Target, a TIGR00725 family protein from Thermotogota: MRIAVIGYSGKIDQSPVRELRDLCLALGKQIARQGHSLWSGGRDGVMALTSMGAASENGEVFGVLPYDEQEEIVQPCPYVKYPIYTGLDFQMRSCVLLKNADLVISIGGACGTAIEIFGAYGYGKPLVLMKNTGGVTERIAGWFDRSAPPFYLDYRKSAPVYIETNVEELTKYYAR

Starting binder, a nanobody: EVQLVESGGGLVQAGGSLRLSCVASGITVDEAELAWYRQPPGNERDWVATIYEDVKAYADSVKGRFTVSRDNAKNTLYLQMNSLEPEDTATYYCWDFNRDIWGQGTLVTVSS

The two are predicted to dock like this:
């Protein structure tokens, strides 16, 4: 499977990314151990930590990279084995990442992650919101109180949405 | 002030081994995300290995030959390089990811 991870950008030694370190490393390791490929925006924050986890287990690590505001290539974090240089801005690059994914996993994040959550949903991609990760992921997960999964972001039910707390629970989504 | 100082470079025959050291001051190596990079002559810097917590990751070109480690008591990062090849000839740098601080580098030359 191609498993996309979205979430917080930023420095790994600063909140809110720092508190998510163990989760991100464990997720990357699990994806690699299960024989799946890790896909991300290839940069910092959640993307870098999950990529490091996968690389530590010799996983297949892809990064889908944008141009920045100066139309310069954004460099991948070192753990990206297979960089894909789209030549697109951040939002358009996210569409390439999401359209190519079989499953999308969200960890915290801000406005860019919110766009990606609804983008994945609009493309019909199964989506897992990691609970207790803060940010927009936590806010959207909070919409689905006391309901049974799968959840849906709108009346069209374009994709199944799930909420999980532990990386160990994610293996049920890696089935064909 | 954070400083990183590499040492242990030199001339070595192909198939040989070297151990590089990076002594840190102003940070503790057990809390930092630290990496080794290398710059072959006339080329850009390439990532070699990273250690963060108990997790290690390696570039494909060095897997099985190089080992990254640290000694918290000495506040030192190590790179053990075995089965050296002429293509490993480069200036080796240690780097602190979060502070974007580089050492001055140590030259490794591998003769055929």
């Amino acid at each position: 499977m191609r498993i996309a991870v979205i979430g917080y950008s930023g420095k790994i030694d600063q909140s809110p990314v720092r508190e998510l370190r163990d989760l991100c490393l464990a997720l990357g390791k699990q994806i690699a151990r299960q024989g799946h490929s890790l896909w991300s925006g290839g940069r910092d924050g959640v993307m870098a930590l999950t990529s490091m986890g996968a690389a530590s287990e010799n996983g297949e690590v892809f990064g889908v990279l944008p141009y920045d505001e100066q139309e310069e290539i954004v460099q991948p974090c070192p753990y990206v084995k297979y960089p894909i240089y789209t030549g697109l801005d951040f939002q358009m690059r996210s569409c390439v990442l999401l359209k190519n994914a079989d499953l999308v996993i969200s960890i915290g994040g801000a406005c860019g992650t919110a766009i990606e959550i609804f983008g994945a949903y609009g493309y019909g991609k199964p989506l897992v919101l990691m609970k207790n990760t803060g940010g927009v992921t936590e806010r959207i997960a909070g919409w689905f109180d006391r309901s049974a999964p799968p959840f849906y972001l709108d009346y069209r039910k374009s994709a199944p949405v799930y909420i999980e707390t532990n990386v160990e629970e994610l293996t049920k989504y890696y089935a064909r | 002030e954070v400083q990183l100082v590499e040492s242990g470079g030199g001339l070595v025959q192909a198939g040989g081994s070297l151990r590089l050291s990076c002594v840190a001051s102003g940070i503790t190596v057990d809390e930092a995300e630290l990496a080794w990079y290398r710059q072959p002559p006339g080329n850009e810097r390439d990532w070699v290995a990273t250690i963060y917590e108990d997790v290690k990751a390696y570039a494909d070109s060095v897997k099985g030959r190089f080992t990254v480690s640290r000694d918290n008591a000495k506040n030192t990062l190590y790179l053990q390089m075995n089965s050296l090849e002429p293509e490993d000839t480069a200036t080796y740098y240690c780097w602190d990811f979060n502070r974007d601080i580089w050492g001055q580098g140590t030259l490794v030359t591998v003769s055929s």

The site combines helical target residues, including Arg21, Leu25, Met52 and Ala55, with loops carrying Lys11 to Asp13 and Cys77 to Tyr79. The binder meets it with all three CDR loops and some framework. Numbering runs sequentially along each chain, without an antibody scheme.

All structures and shifts in binding here are computed, and none has been checked by experiment. Every change is in the binder, and each candidate is compared with the baseline, the best design so far.

## Candidate 1

Glu53 in CDR2 forms a salt bridge with target Arg21, and Asn98 in CDR3 rests against target Asp13. What follows from Glu53 to Asp with Asn98 to Ile?

Prediction: Binding is far weaker, and the model finds no reliable pose. Isoleucine may suit the polar surroundings of Asp13 poorly, though the two changes cannot be separated.

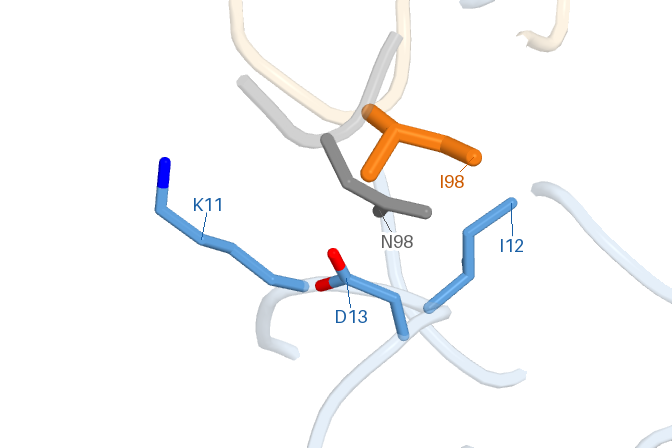
Asn98 to Ile near target Lys11, Ile12 and Asp13, with the old side chain gray, the new one orange and the target blue. In every panel, a dashed line is a polar contact in that particular model; the discussion ignores those that don't recur across predictions.

## Candidate 2

Ile51 only grazes target Met52, while Ala57 packs against target Ala55 and Tyr79. How does Ile51 to Leu with Ala57 to Phe fare?

Prediction: This is expected to be a much weaker binder, with no dependable placement. A ring may be too large for the space alanine occupies.

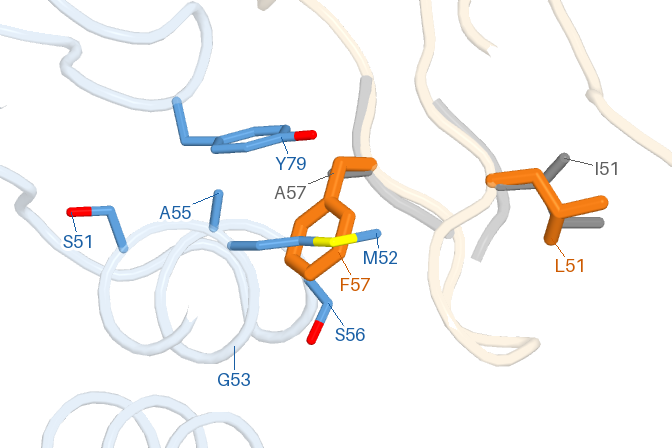
Ile51 to Leu and Ala57 to Phe, overlaid on the baseline pose, near target Met52, Ala55 and Tyr79.

## Candidate 3

Val55 lies against target Leu25, Lys29 and Met52, and Ala57 against target Ala55 and Tyr79. What about Val55 to Trp with Ala57 to Tyr?

Prediction: The modelled interaction gets far weaker, and its geometry is uncertain. Two added rings plausibly crowd the helical surface.

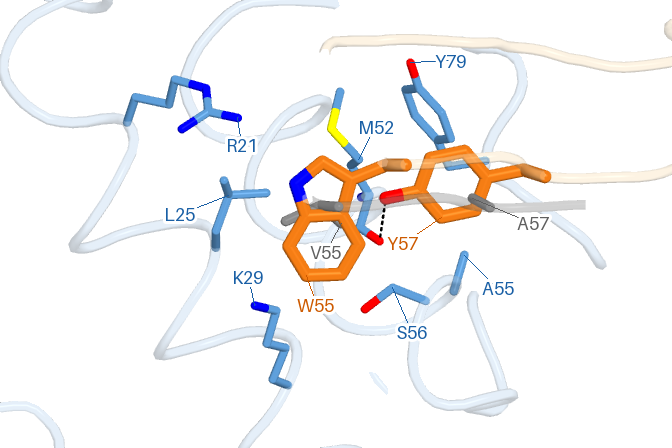
Val55 to Trp and Ala57 to Tyr near target Leu25, Lys29, Met52, Ala55 and Tyr79.

## Candidate 4

Glu33 in CDR1 touches target Ile12 and hydrogen-bonds to target Tyr79, while Asn98 meets target Asp13. What does Glu33 to Ala with Asn98 to Phe do?

Prediction: Binding is much weaker, without a trustworthy pose. Neither new side chain can form hydrogen bonds, and either could be responsible.

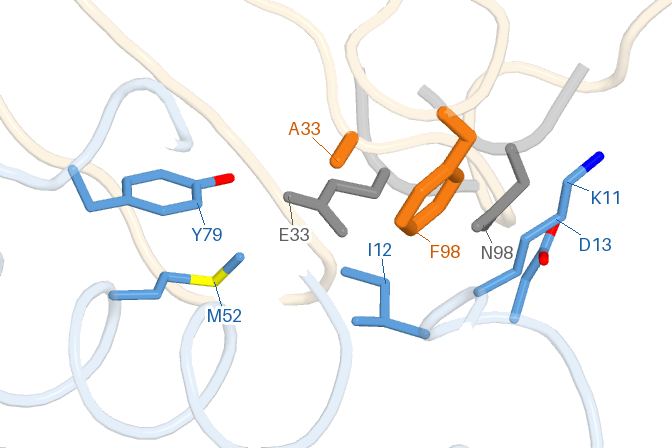
Glu33 to Ala and Asn98 to Phe near target Ile12, Asp13 and Tyr79.

## Candidate 5

Tyr52 in CDR2 packs against target Ile12, Arg21, Leu49 and Met52. What happens with Tyr52 to Asp alone?

Prediction: A far weaker binder is expected, and no clear pose emerges. The change trades broad packing for a charge near the binder's Glu33, which may be costly in this setting.

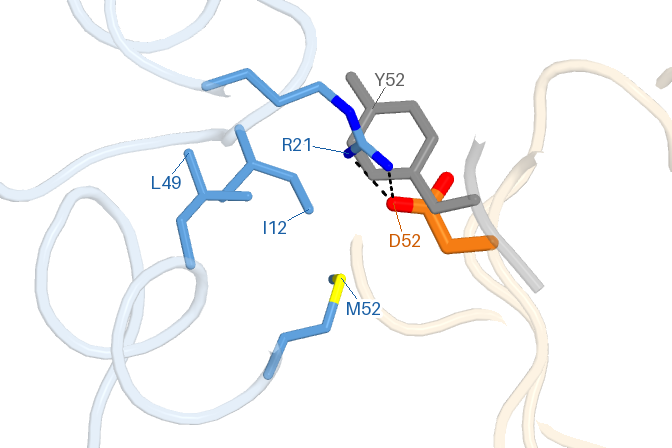
Tyr52 to Asp near target Ile12, Arg21, Leu49 and Met52.

## Candidate 6

Glu33 reaches target Ile12 and Tyr79, and Phe97 in CDR3 leans on target Pro78. Where does Glu33 to Asp with Phe97 to Arg lead?

Prediction: Binding is weaker, and the placement is unreliable. Aspartate may fall short of Tyr79, or arginine may replace the ring's nonpolar contact poorly.

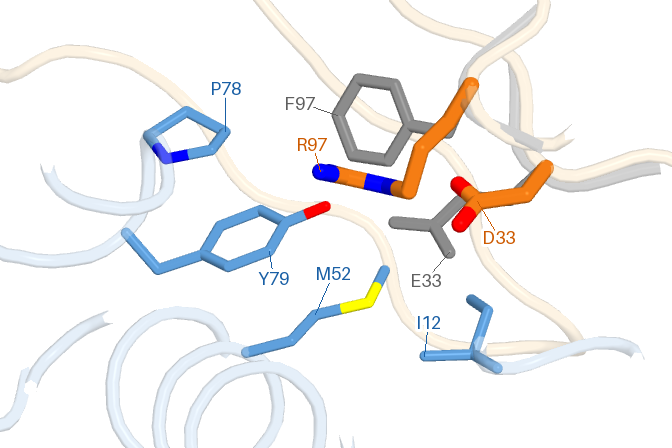
Glu33 to Asp and Phe97 to Arg, overlaid on the baseline pose, near target Ile12, Pro78 and Tyr79.

## Candidate 7

Thr50 in CDR2 both packs against target Tyr79 and hydrogen-bonds to it. What is the effect of Thr50 to Ile?

Prediction: The modelled interaction gets much weaker, with no convincing pose. Isoleucine keeps the branching but is larger and lacks the hydroxyl, suggesting that a small polar group matters here.

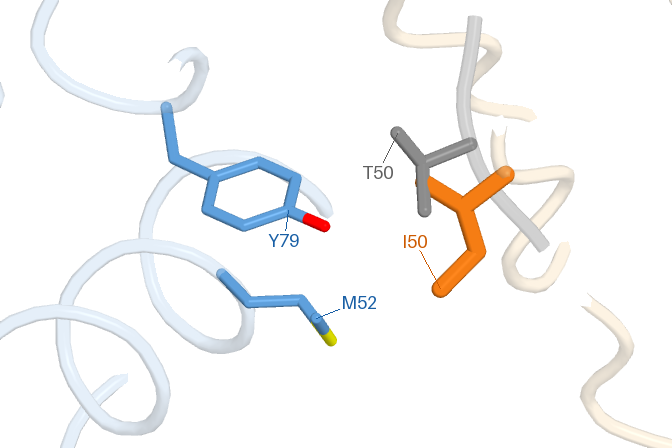
Thr50 to Ile near target Met52 and Tyr79.

## Candidate 8

Thr50 bonds to target Tyr79, whereas Lys56 hardly meets target Ser56. How about Thr50 to Glu with Lys56 to Ser?

Prediction: Binding is far weaker, and the model cannot settle on a pose. Glutamate may be too long or too charged for threonine's place, although losing lysine could contribute.

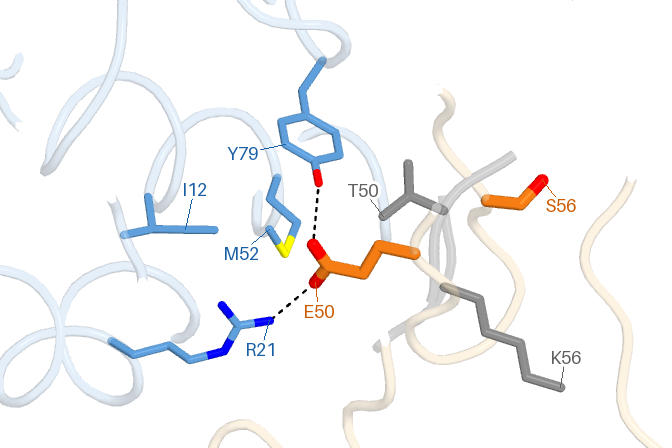
Thr50 to Glu and Lys56 to Ser, with target Ile12, Arg21, Met52 and Tyr79.

## Candidate 9

Tyr52 covers target Ile12, Arg21, Leu49 and Met52, and Asn98 touches target Asp13. What comes of Tyr52 to Glu with Asn98 to Arg?

Prediction: This is expected to be a much weaker binder, with no secure pose. Opposite charges on the target, Arg21 and Asp13, apparently do not ensure a fit.

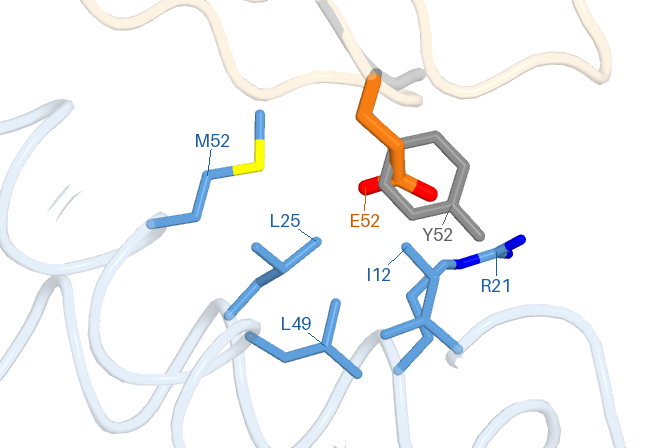
Tyr52 to Glu, overlaid on the baseline pose, near target Ile12, Arg21, Leu49 and Met52.

## Candidate 10

Glu53 pairs with target Arg21, and Ala57 sits against target Ala55 and Tyr79. What does Glu53 to Asp with Ala57 to Val bring?

Prediction: Binding is far stronger, and both changes enter the baseline. Val57 keeps alanine's contacts and adds target Ser56. Asp53 still touches Arg21 but lies near the like charge of target Asp22. Elsewhere, Glu33 gains target Met52 and Val55 loses target Lys29. Valine plausibly fills a space too small for a ring, though neither change is tested alone.

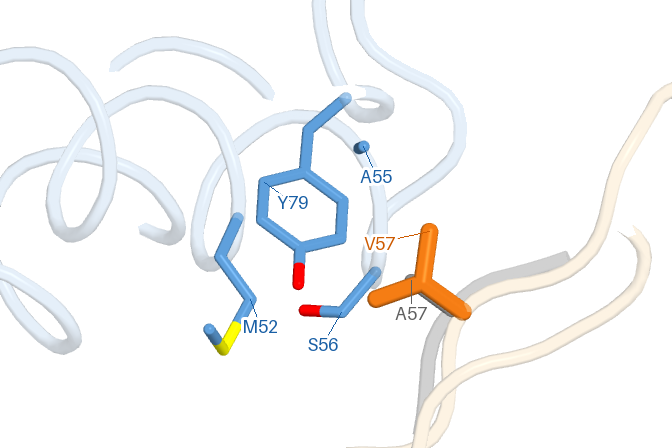
Ala57 to Val near target Met52, Ala55, Ser56 and Tyr79.

## Candidate 11

Asn98 rests against target Asp13. How does the similarly shaped replacement, Asn98 to Asp, perform?

Prediction: The modelled interaction gets stronger, and Asp98 joins the baseline. It packs along target Lys11 to Asp13, hydrogen-bonding to the backbone of Ile12 and Asp13 and, through its own backbone, to Lys11. Phe97 gains target Asp44 and Ala48, and Glu33 packs on target Tyr79. The new bonds seem to outweigh repulsion from Asp13.

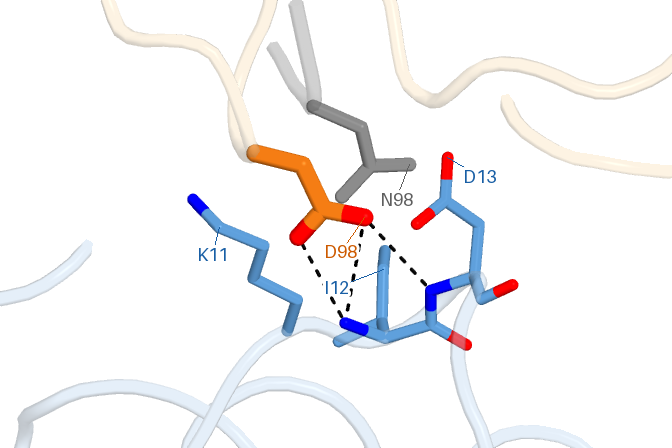
Asn98 to Asp near target Lys11, Ile12 and Asp13.

## Candidate 12

Lys56 brushes target Ser56, while Phe97 now contacts target Ile12, Asp44, Ala48, Cys77 and Pro78. What about Lys56 to Arg with Phe97 to Pro?

Prediction: A weaker binder is expected. Arg56 remains peripheral, Pro97 makes no lasting contact, and Glu33 stops packing on target Tyr79. Losing the ring probably costs more than a new salt bridge, from binder Asp54 to target Lys29, returns.

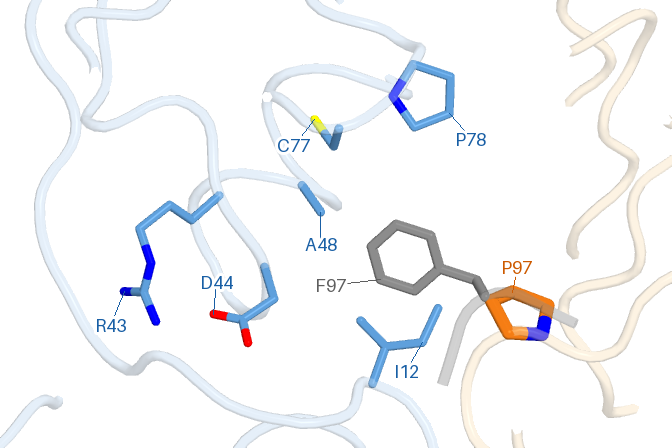
Phe97 to Pro near target Ile12, Asp44, Ala48, Cys77 and Pro78.

## Candidate 13

Thr50 hydrogen-bonds to target Tyr79, and Asp98 to the target loop from Lys11 to Asp13. What follows from Thr50 to Ile with Asp98 to Tyr?

Prediction: Binding is much weaker, with no reliable pose. Both sets of hydrogen bonds are probably disrupted, and Ile50 alone already does badly in candidate 7.

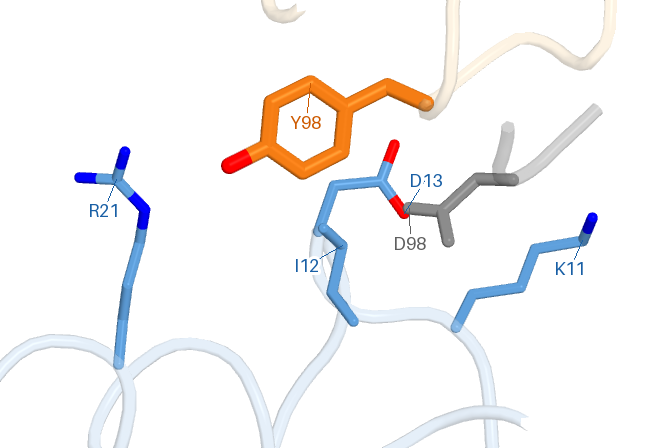
Asp98 to Tyr near target Lys11, Ile12, Asp13 and Arg21.

## Candidate 14

Tyr52 still packs against target Ile12, Arg21, Leu49 and Met52. How does Tyr52 to Asp fare on the present baseline?

Prediction: The modelled interaction gets far weaker. Asp52 forms a salt bridge with Arg21 and touches Met52 but gives up Ile12 and Leu49, while Glu33 loses Met52. Lost packing and repulsion between the binder's two acids may both contribute.

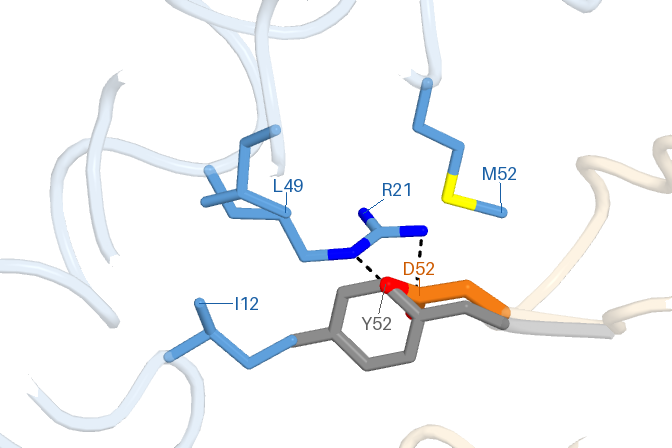
Tyr52 to Asp near target Ile12, Arg21, Leu49 and Met52.

## Candidate 15

Tyr52 has the same contacts, from target Ile12 and Leu49 to Arg21 and Met52. What does the longer acid do, in Tyr52 to Glu?

Prediction: Binding is again much weaker. Glu52 pairs with Arg21 and touches Met52. Thr50 gains Met52 and Val55 regains target Lys29, but Glu33 loses Met52 and Asp53 stops packing on Arg21. Extra reach does not seem to solve the problem.

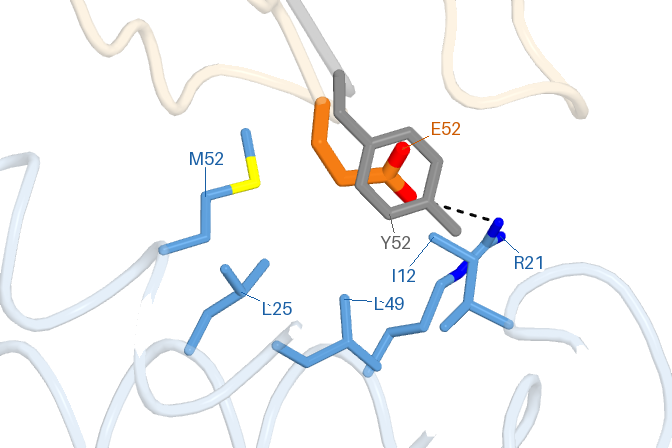
Tyr52 to Glu near target Ile12, Arg21, Leu25, Leu49 and Met52.

## Candidate 16

Glu33 packs against target Ile12, Met52 and Tyr79 and hydrogen-bonds to the last, while Tyr52 touches target Ile12, Arg21, Leu49 and Met52. What happens with Glu33 to Gln and Tyr52 to Asp together?

Prediction: This is expected to be a stronger binder, and it becomes the baseline. Gln33 keeps all of glutamate's contacts. Asp52 touches Met52 and takes over the Arg21 salt bridge from Asp53. Thr50 gains Met52, and Val55 regains target Lys29.

Only Gln33 separates this design from candidate 14, so it makes the difference when Asp52 is present. Removing a nearby negative charge plausibly lets the aspartate settle in.

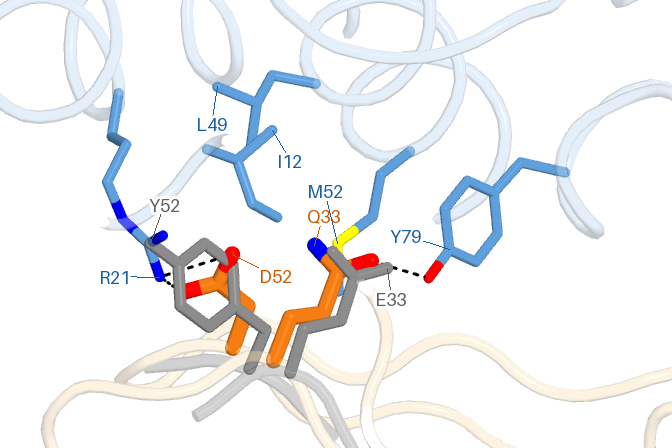
Glu33 to Gln and Tyr52 to Asp near target Ile12, Arg21, Leu49, Met52 and Tyr79.

## Candidate 17

Gln33 contacts target Ile12, Met52 and Tyr79, and Asp98 bonds to target Lys11 through Asp13. Where does Gln33 to Asp with Asp98 to Phe lead?

Prediction: Binding is far weaker, and the pose is uncertain. An acid returns near binder Asp52 and the carboxylate at 98 disappears, and either could explain the drop.

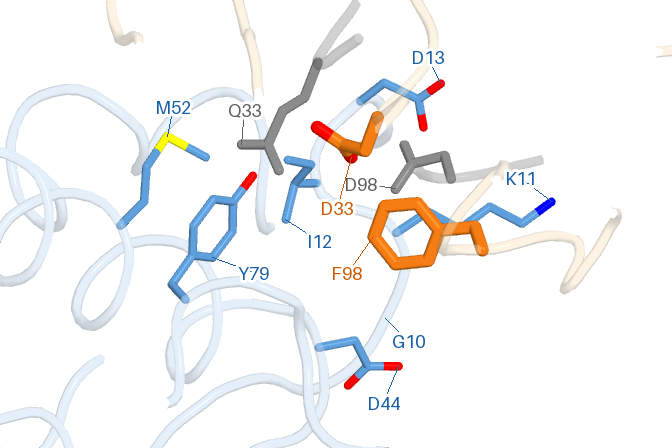
Gln33 to Asp and Asp98 to Phe near target Lys11, Ile12, Asp13, Met52 and Tyr79.

## What the target wants

Candidate 16 is the best overall, with a confidently modelled interface and predicted binding far stronger than at the start. It carries Glu33 to Gln, Tyr52 to Asp, Glu53 to Asp, Ala57 to Val and Asn98 to Asp.

Final sequence: EVQLVESGGGLVQAGGSLRLSCVASGITVDEAQLAWYRQPPGNERDWVATIDDDVKVYADSVKGRFTVSRDNAKNTLYLQMNSLEPEDTATYYCWDFDRDIWGQGTLVTVSS

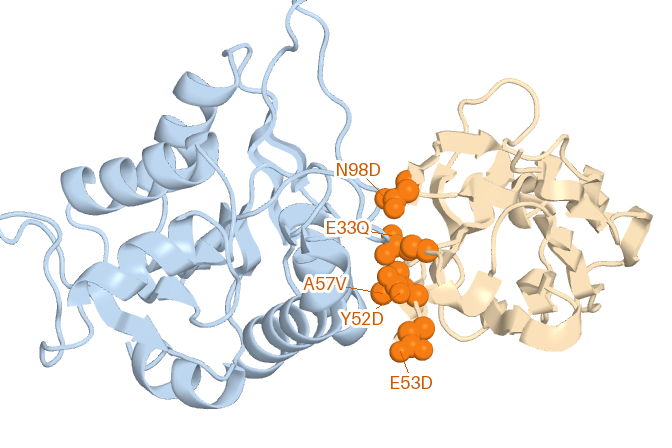
The final complex, with the target pale blue, the binder pale orange and the changed side chains as orange spheres.

The predictions favor hydrogen bonds to target Tyr79 from a small polar Thr50 and a longer, neutral Gln33. They favor compact valines at 55 and 57 against the helical surface around target Met52, a ring at 97 near target Ile12 and Ala48, and aspartate at 98 to grip the backbone of target Ile12 and Asp13. Asp52 suits target Arg21, but is favored only alongside Gln33.

Other binder contacts are never varied: Trp47 on target Pro78 and Tyr79, Lys63 bonded to target Asn58, and salt bridges from Asp60 to target Lys81 and Arg99 to target Asp13.

The predictions argue against replacing Thr50 with Ile or Glu and against acids at both 33 and 52. With less certainty, since these changes come in pairs, they also disfavor rings at 55 or 57, bulky residues at 98, and giving up Phe97.